# Mutational analysis of a minibinder against L-2-amino-thiazoline-4-carboxylic acid hydrolase

The target is L-2-amino-thiazoline-4-carboxylic acid hydrolase from unclassified Candidatus Hydrogenedentes, or possibly one domain of it.

Target sequence: MIASTEFIWVYNELFRFLEEQGDETNVIGFWEGIRENFLGNLRDYIREDGIRGMHKYWSHTLGEEGGRHHITAYDDELFVLDMHDCPSAKLVHHSGRVEPYTSYCEHCRWLYPPLIREFGYEVDFDIISCEKGRCRMTVRKPEAEQGESE

Starting binder sequence: SRRRRRKREAARLFYNIMSFPAERLFRENDPDAFRKFLQAILRVMSFSDDLADYREVFRETLERLRRGDDLRDAFNFFSRRLREAYERFINQ

Structure prediction before any mutation:
Amino acid sequence: MIASTEFIWVYNELFRFLEEQGDETNVIGFWEGIRENFLGNLRDYIREDGIRGMHKYWSHTLGEEGGRHHITAYDDELFVLDMHDCPSAKLVHHSGRVEPYTSYCEHCRWLYPPLIREFGYEVDFDIISCEKGRCRMTVRKPEAEQGESE
Amino acid sequence: SRRRRRKREAARLFYNIMSFPAERLFRENDPDAFRKFLQAILRVMSFSDDLADYREVFRETLERLRRGDDLRDAFNFFSRRLREAYERFINQ
Repeated sequence: MIASTEFIWVYNELFRFLEEQGDETNVIGFWEGIRENFLGNLRDYIREDGIRGMHKYWSHTLGEEGGRHHITAYDDELFVLDMHDCPSAKLVHHSGRVEPYTSYCEHCRWLYPPLIREFGYEVDFDIISCEKGRCRMTVRKPEAEQGESE
Repeated sequence: SRRRRRKREAARLFYNIMSFPAERLFRENDPDAFRKFLQAILRVMSFSDDLADYREVFRETLERLRRGDDLRDAFNFFSRRLREAYERFINQ
């Protein structure tokens, strides 16, 4: 999480620069590095509280960043985050400060789903419209629906 | 305070995000790419007081390269000054 909107522009320019220096694998490698080195707080929340930890993390983080979002489900089995108005993606596409990196929203797909899968969860990440700041992440505990039917 | 904790978290994130690509470009021994990296990031850094120390590190490093510092000297300066700026943020 970067608390300042100017860091969002830095992300966009860095992604563009990295792809320009080679190809998309340069950007993916950087995103993997972010996941491994910067998301310790998220890892701690999940390690301690599972899906409820994810709720704590994103409720805190999204409350700080603004934007419209909807956490439509959270319990021990299911977590759904519906992003309706992502401030990050909208700032990149509508501020006029930067040329939007075409795959800007892919960084979230490379950061959060793989991290959450490390804990054994199933994760679906749907980038509905990066330009409009819309995406949805669905996290399921794999044993909830696979338990023996009695 | 909550505001100060968030400022320290943002400062740590920025420091680590910039250190990773800078270190890679140094290891690849590509002074032109390193200069372009600094220029690209500096262009979009705002005139925020929260980032002023970091922005000055980018500016000074670019000036050293312009005056003829080799990549090793410029990177060592960048790395040291970036860490110093970070430490000032976290010790506020």

All structures and binding effects described here are computed, and none has been tested experimentally.

1. The starting binder is the first template, the design against which variants are compared. In F14I/N16Q/S46K, F14 and N16 of binder helix 1 originally contact target F7/V10 and F38, respectively, while S46 in helix 2 hydrogen-bonds to target E6. Predicted affinity decreases sharply. No reliable pose emerges, so the responsible mutation cannot be identified.

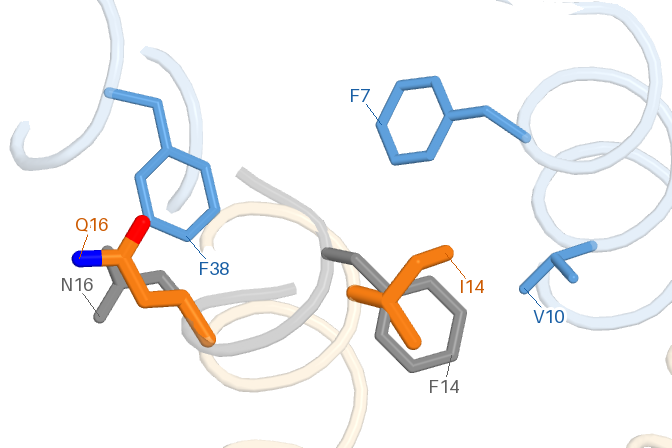
N16Q and F14I near target F7, V10 and F38, with old side chains gray, new ones orange and target residues blue. Only one of the repeated predictions is pictured each time, with dashes for its possible hydrogen bonds; the text goes by what most predictions agree on, which may be fewer bonds.

2. F20Y/K36L alters a helix 1 contact with target F30 and a helix 2 lysine that grazes target F17. The variant is expected to bind much more loosely than the template. Its placement is uncertain, leaving the added hydroxyl and the lost charge both under suspicion.

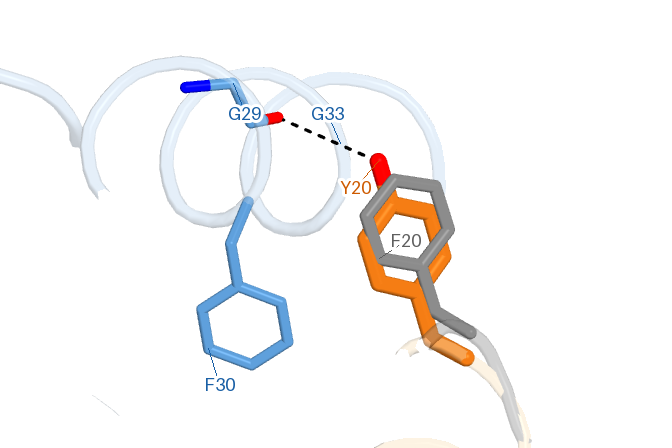
F20Y beside target G29, F30 and G33.

3. F20Y/F47L pairs the same change next to target F30 with one at F47, a helix 2 residue lacking a steady target contact. Relative to the template, it is predicted to bind worse. Y20 still meets target F30, and L47 reaches target W9 and R97, so these contacts do not explain the decline.

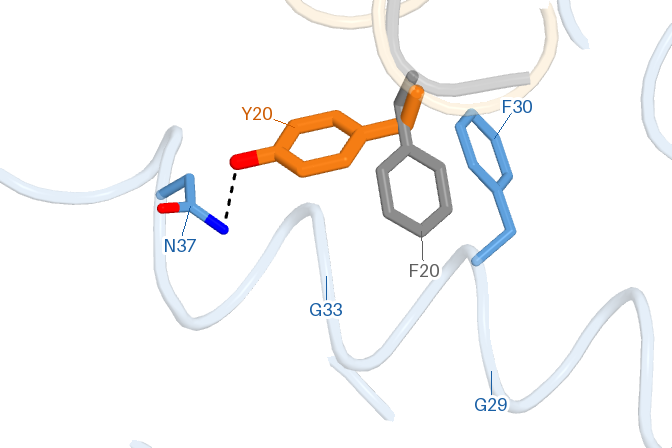
F20Y with target G29, F30, G33 and N37.

4. F34L/L51F changes F34, a helix 2 residue with no persistent target contact, and loop residue L51, which rests on target E6 and F7. Modeled binding is weaker. F51 keeps the same partners and L34 gains none, so the cost may lie in the binder's own packing.

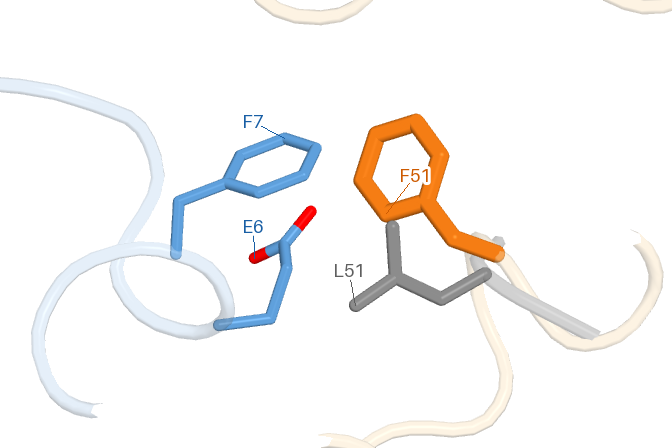
L51F next to target E6 and F7.

5. L25K/S46K places lysines at L25, the helix 1 partner of target F17, and at S46, which hydrogen-bonds to target E6. The pair appears to impair predicted binding severely, and no dependable complex is obtained. A charge plausibly suits the aromatic ring less well than leucine, although S46K may also contribute.

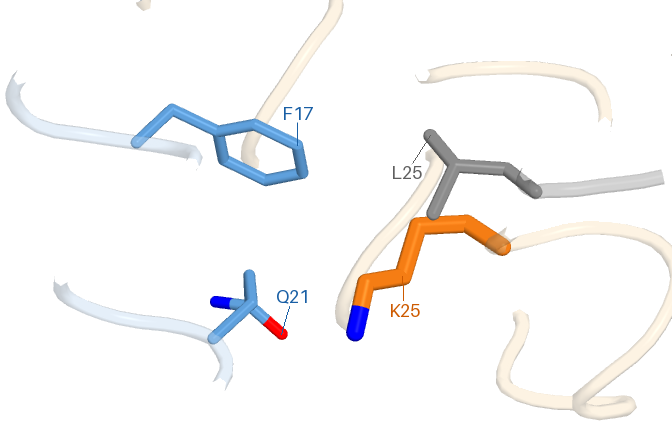
L25K near target F17 and Q21.

6. P21Q/I41Y/L51H replaces binder residues lying against target L14/F30, V10/L14 and E6/F7, respectively. The prediction is greatly impaired binding, without a well-defined pose. Each replacement brings a polar group to a largely nonpolar surface, and glutamine and tyrosine also add bulk.

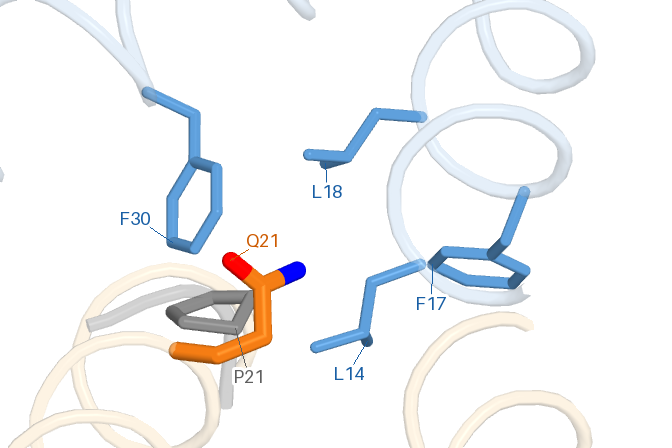
P21Q among target L14, F17, L18 and F30.

7. L13I/M45Q modifies L13 in helix 1, which contacts target M1, and M45 in helix 2, which brushes target V10. Predicted affinity decreases. I13 meets target F7 instead, while Q45 and I41 both lose target V10. Binder K36 and A40 now rest on target F17, which apparently does not compensate.

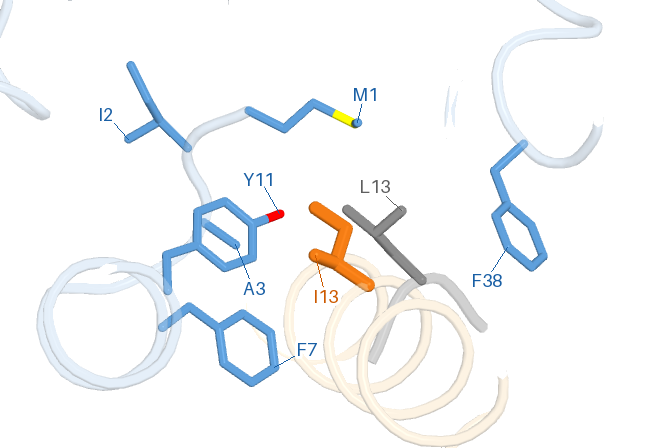
L13I with target M1, I2, A3, F7, Y11 and F38.

8. R43E/V44I/L51F involves the R43 salt bridge to target E13, the V44 contact with target W9, V10 and E13, and the L51 contact with target E6 and F7. Binding is expected to be far looser, and the pose is unresolved. E43 could repel target E13, despite removing the like-charge pairing with target R16, and I44 may crowd its site.

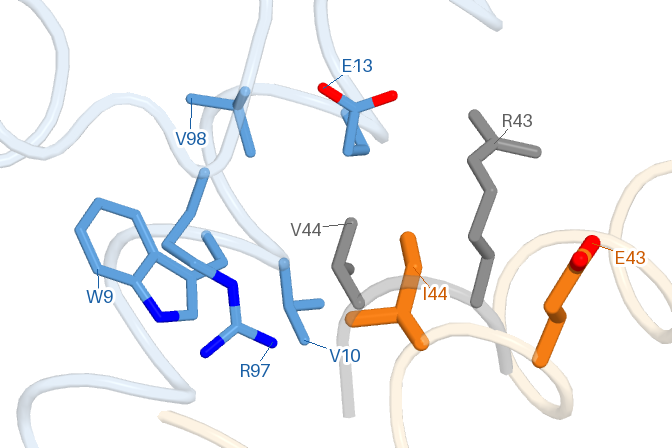
V44I and R43E near target W9, V10, E13, R97 and V98.

9. F37M/R43Y exchanges the helix 2 ring that covers target L14 and F17, along with the arginine paired with target E13. This variant is predicted to bind much worse. No trustworthy pose is available, but methionine lacks the flat aromatic face and tyrosine cannot form the salt bridge.

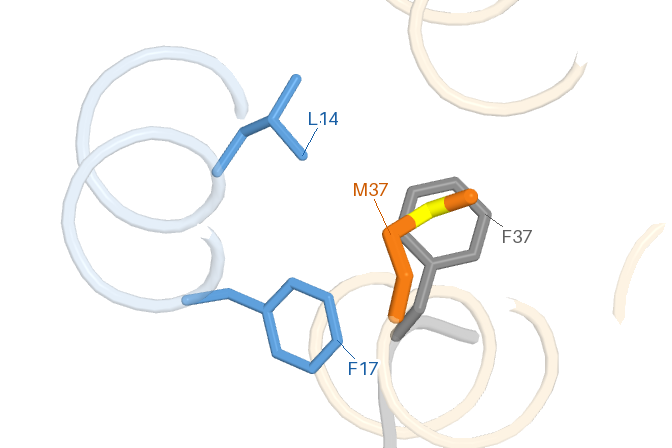
F37M beside target L14 and F17.

10. R43W/V44E again changes the partner of target E13, together with the valine seated on target W9, V10 and E13. Computed binding is far weaker, with no credible placement. The variant removes a positive charge and adds a negative one beside target E13, which is plausibly unfavorable.

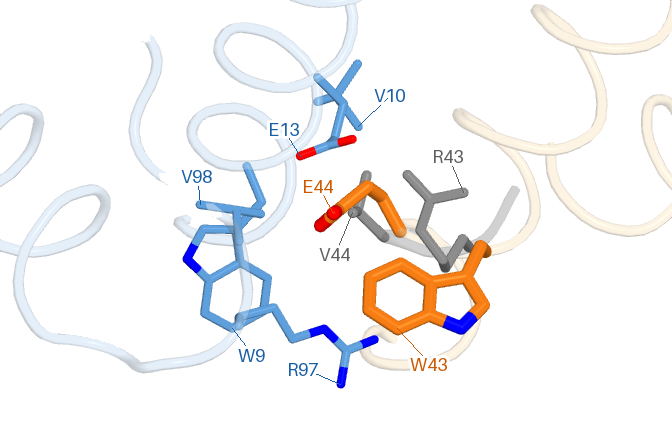
V44E and R43W, superimposed on the template's pose, with target W9, V10, E13, R97 and V98.

11. L13W/I41W enlarges the binder residues touching target M1 and target V10/L14, respectively. The mutations are predicted to impair binding heavily. The complex cannot be modeled reliably, and although tryptophan is hydrophobic, it may be too large for either site.

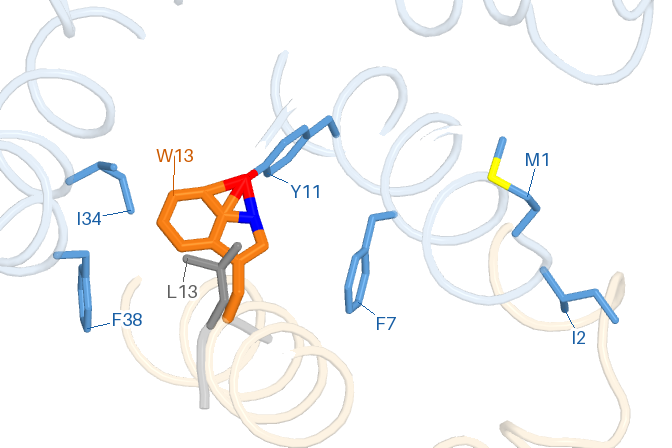
L13W among target M1, I2, F7, Y11, I34 and F38.

12. A10G/F37K/M45E alters light contacts from A10 to target F7 and from M45 to target V10, plus the F37 contact with target L14 and F17. The model predicts greatly impaired binding and gives no settled pose. Charges facing nonpolar residues are a likely cause, and glycine may also loosen helix 1.

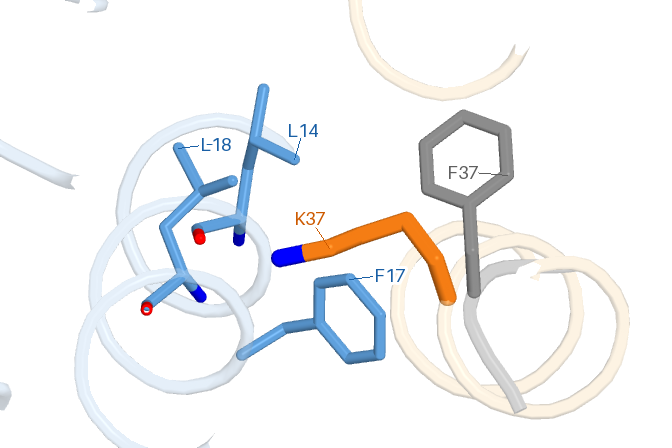
F37K, overlaid on the template's pose, with target L14, F17 and L18.

13. R24A/I41R changes R24 in helix 1, marginally in touch with target L18 and N26, and I41, which sits on target V10 and L14. Predicted affinity drops steeply, and the pose is uncertain. Arginine probably fits this nonpolar site poorly, though its effect is not separated from that of R24A.

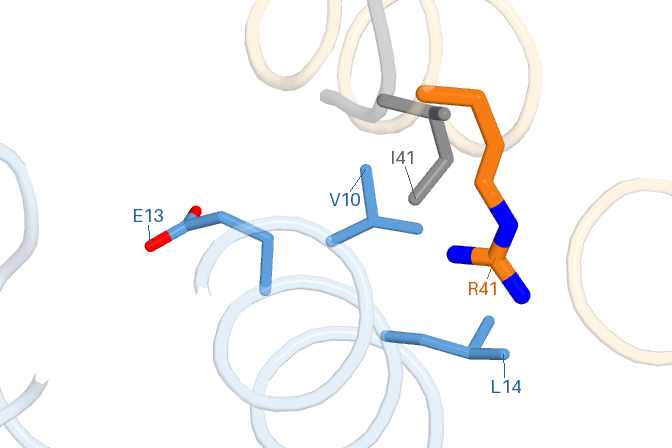
I41R, placed in the template's pose, near target V10, E13 and L14.

14. F14G/F20Y removes the helix 1 ring lying on target F7 and V10 and adds a hydroxyl to the one on target F30. Binding is expected to be much tighter, and this variant becomes the template. G14 only skims target F7, and M18 loses target V10, but Y20 extends to target G33 and F38. Binder A10 gains target A3 and S4, and A40 gains target F17. Because F20Y also occurs in the poorer variants 2 and 3, a plausible reading is that removing bulk at position 14 lets the helix settle more favorably.

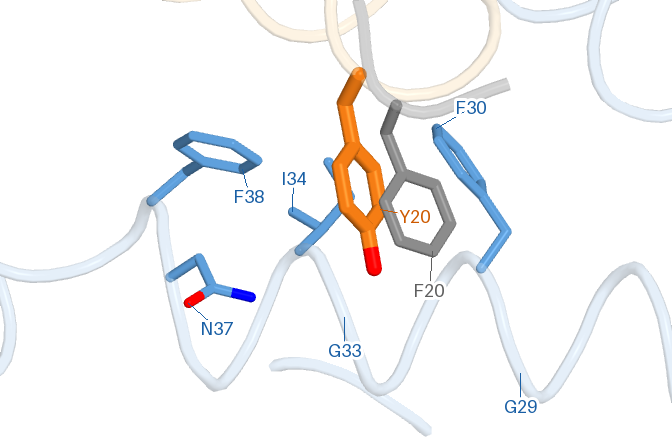
F20Y with target G29, F30, G33, I34, N37 and F38.

15. R24K/I41V/Y54P affects R24, now lightly touching target N26, G29 and F30; I41, on target V10, E13 and L14; and Y54 in helix 3, on target F7. It is predicted to bind far worse than the new template and has no clear pose. Valine may underfill its site, while proline removes an aromatic contact and could distort helix 3.

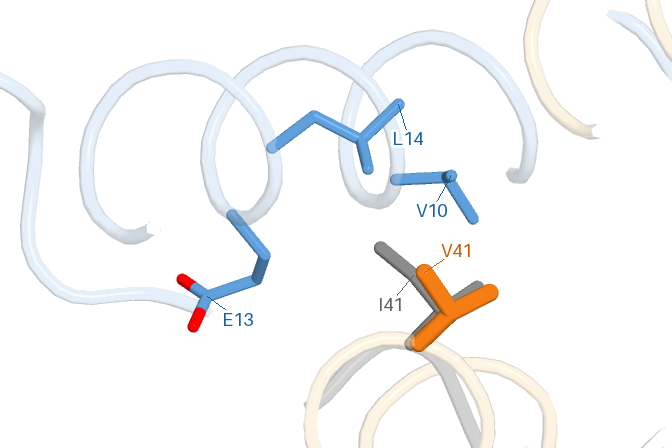
I41V beside target V10, E13 and L14.

16. K7R/E9R/M18L lies in helix 1, where K7 has no stable target partner, E9 grazes target N41 and H60, and M18 contacts target F7. Modeled binding is much weaker. R7 remains unengaged, but R9 forms salt bridges with target E64 and E65, and R5 with target E64. Meanwhile, L18 only brushes target F7 and V10, A10 loses target S4, and A40 loses target F17. The new ion pairs apparently cannot offset the poorer packing.

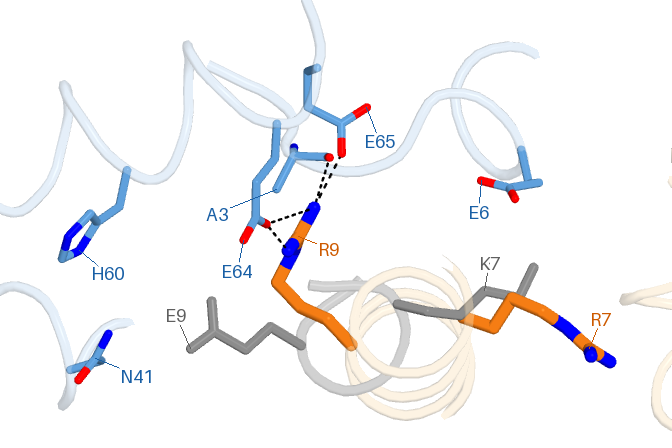
E9R and K7R with target A3, E6, N41, H60, E64 and E65.

17. P21A/F47L/L51F changes P21, on target L14 and F30; F47, now against target W9 and R97 with a backbone hydrogen bond to the latter; and L51, on target E6 and F7. The combination appears to improve predicted binding greatly and becomes the template. A21 and L47 keep their packing partners, though the bond to target R97 disappears, and F51 adds target V10. The G14 backbone hydrogen-bonds to target Y11 and I17 gains target M1 and I34, while A40 and S48 lose target F17 and E6, respectively. Replacing proline may regularize helix 1, but no variant isolates this mutation.

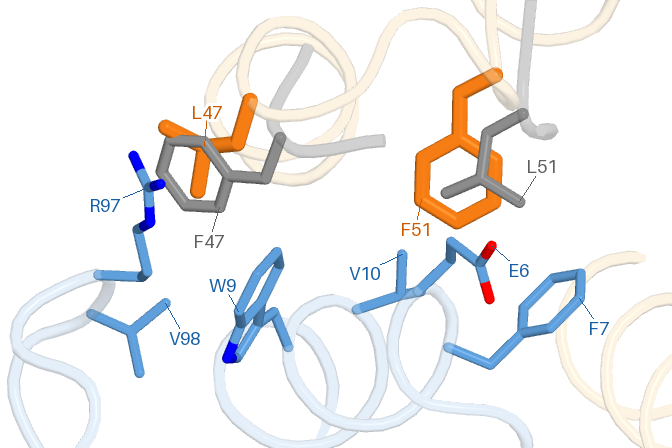
F47L and L51F near target E6, F7, W9, V10, R97 and V98.

18. Y20F/K36R/F51L reverts Y20, on target F30, G33 and F38, and F51, on target E6, F7 and V10, and changes K36, on target F17. Predicted binding is essentially unaltered, so the template is retained. F20 and R36 keep the same partners, L51 and I41 lose target V10, and R6 gains target T61. Unless the effects cancel, neither the hydroxyl at position 20 nor the ring at position 51 is essential.

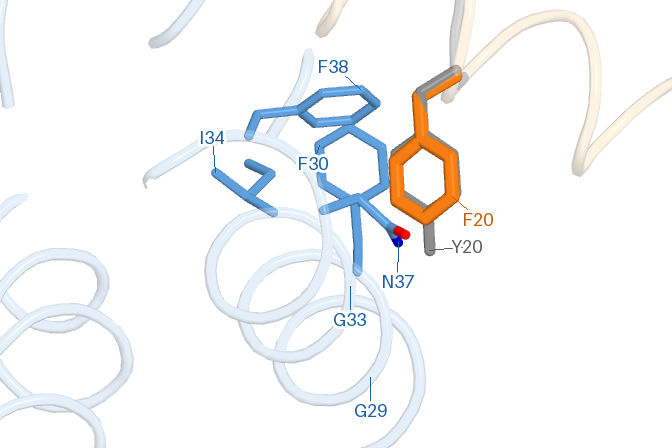
Y20F with target G29, F30, G33, I34, N37 and F38.

The best design overall is variant 17, which carries F14G/F20Y/P21A/F47L/L51F and is predicted to bind far better than the starting binder.

Final binder sequence: SRRRRRKREAARLGYNIMSYAAERLFRENDPDAFRKFLQAILRVMSLSDDFADYREVFRETLERLRRGDDLRDAFNFFSRRLREAYERFINQ

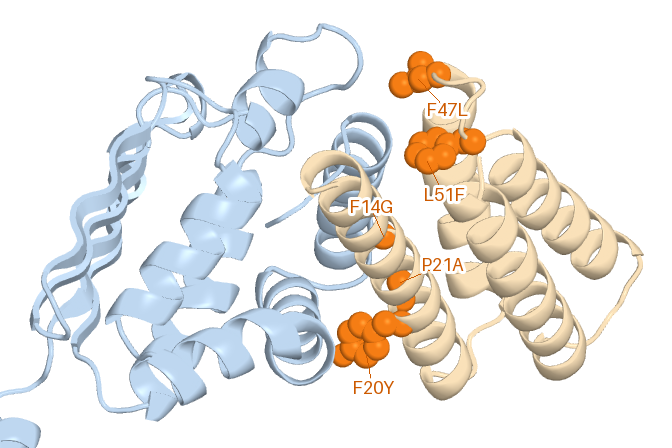
The final complex, with the target pale blue, the binder pale orange and side chains that differ from the start shown as orange spheres.

The predictions favor a binder that closely covers the nonpolar surface formed by target F7, V10, Y11, L14, F17, F30 and F38. In helix 1, they favor glycine at position 14, whose backbone bonds to target Y11, alanine at 21, and either phenylalanine or tyrosine at 20, supported by hydrophobic L13, I17, M18 and L25. In helix 2, they favor retaining aromatic F37 over target L14 and F17, and branched I41 and V44 over target V10. Binder L47 meets target W9, while Y54 and either leucine or phenylalanine at 51 cover target F7. Polar contacts lie at the margins, where binder R6 and E9 hydrogen-bond to target H60, and R24 to target N26.

The predictions disfavor charges on the nonpolar face, resizing I41, acidic residues near target E13, and salt bridges gained at the expense of packing. Since every variant combines mutations, these preferences for individual positions remain inferences.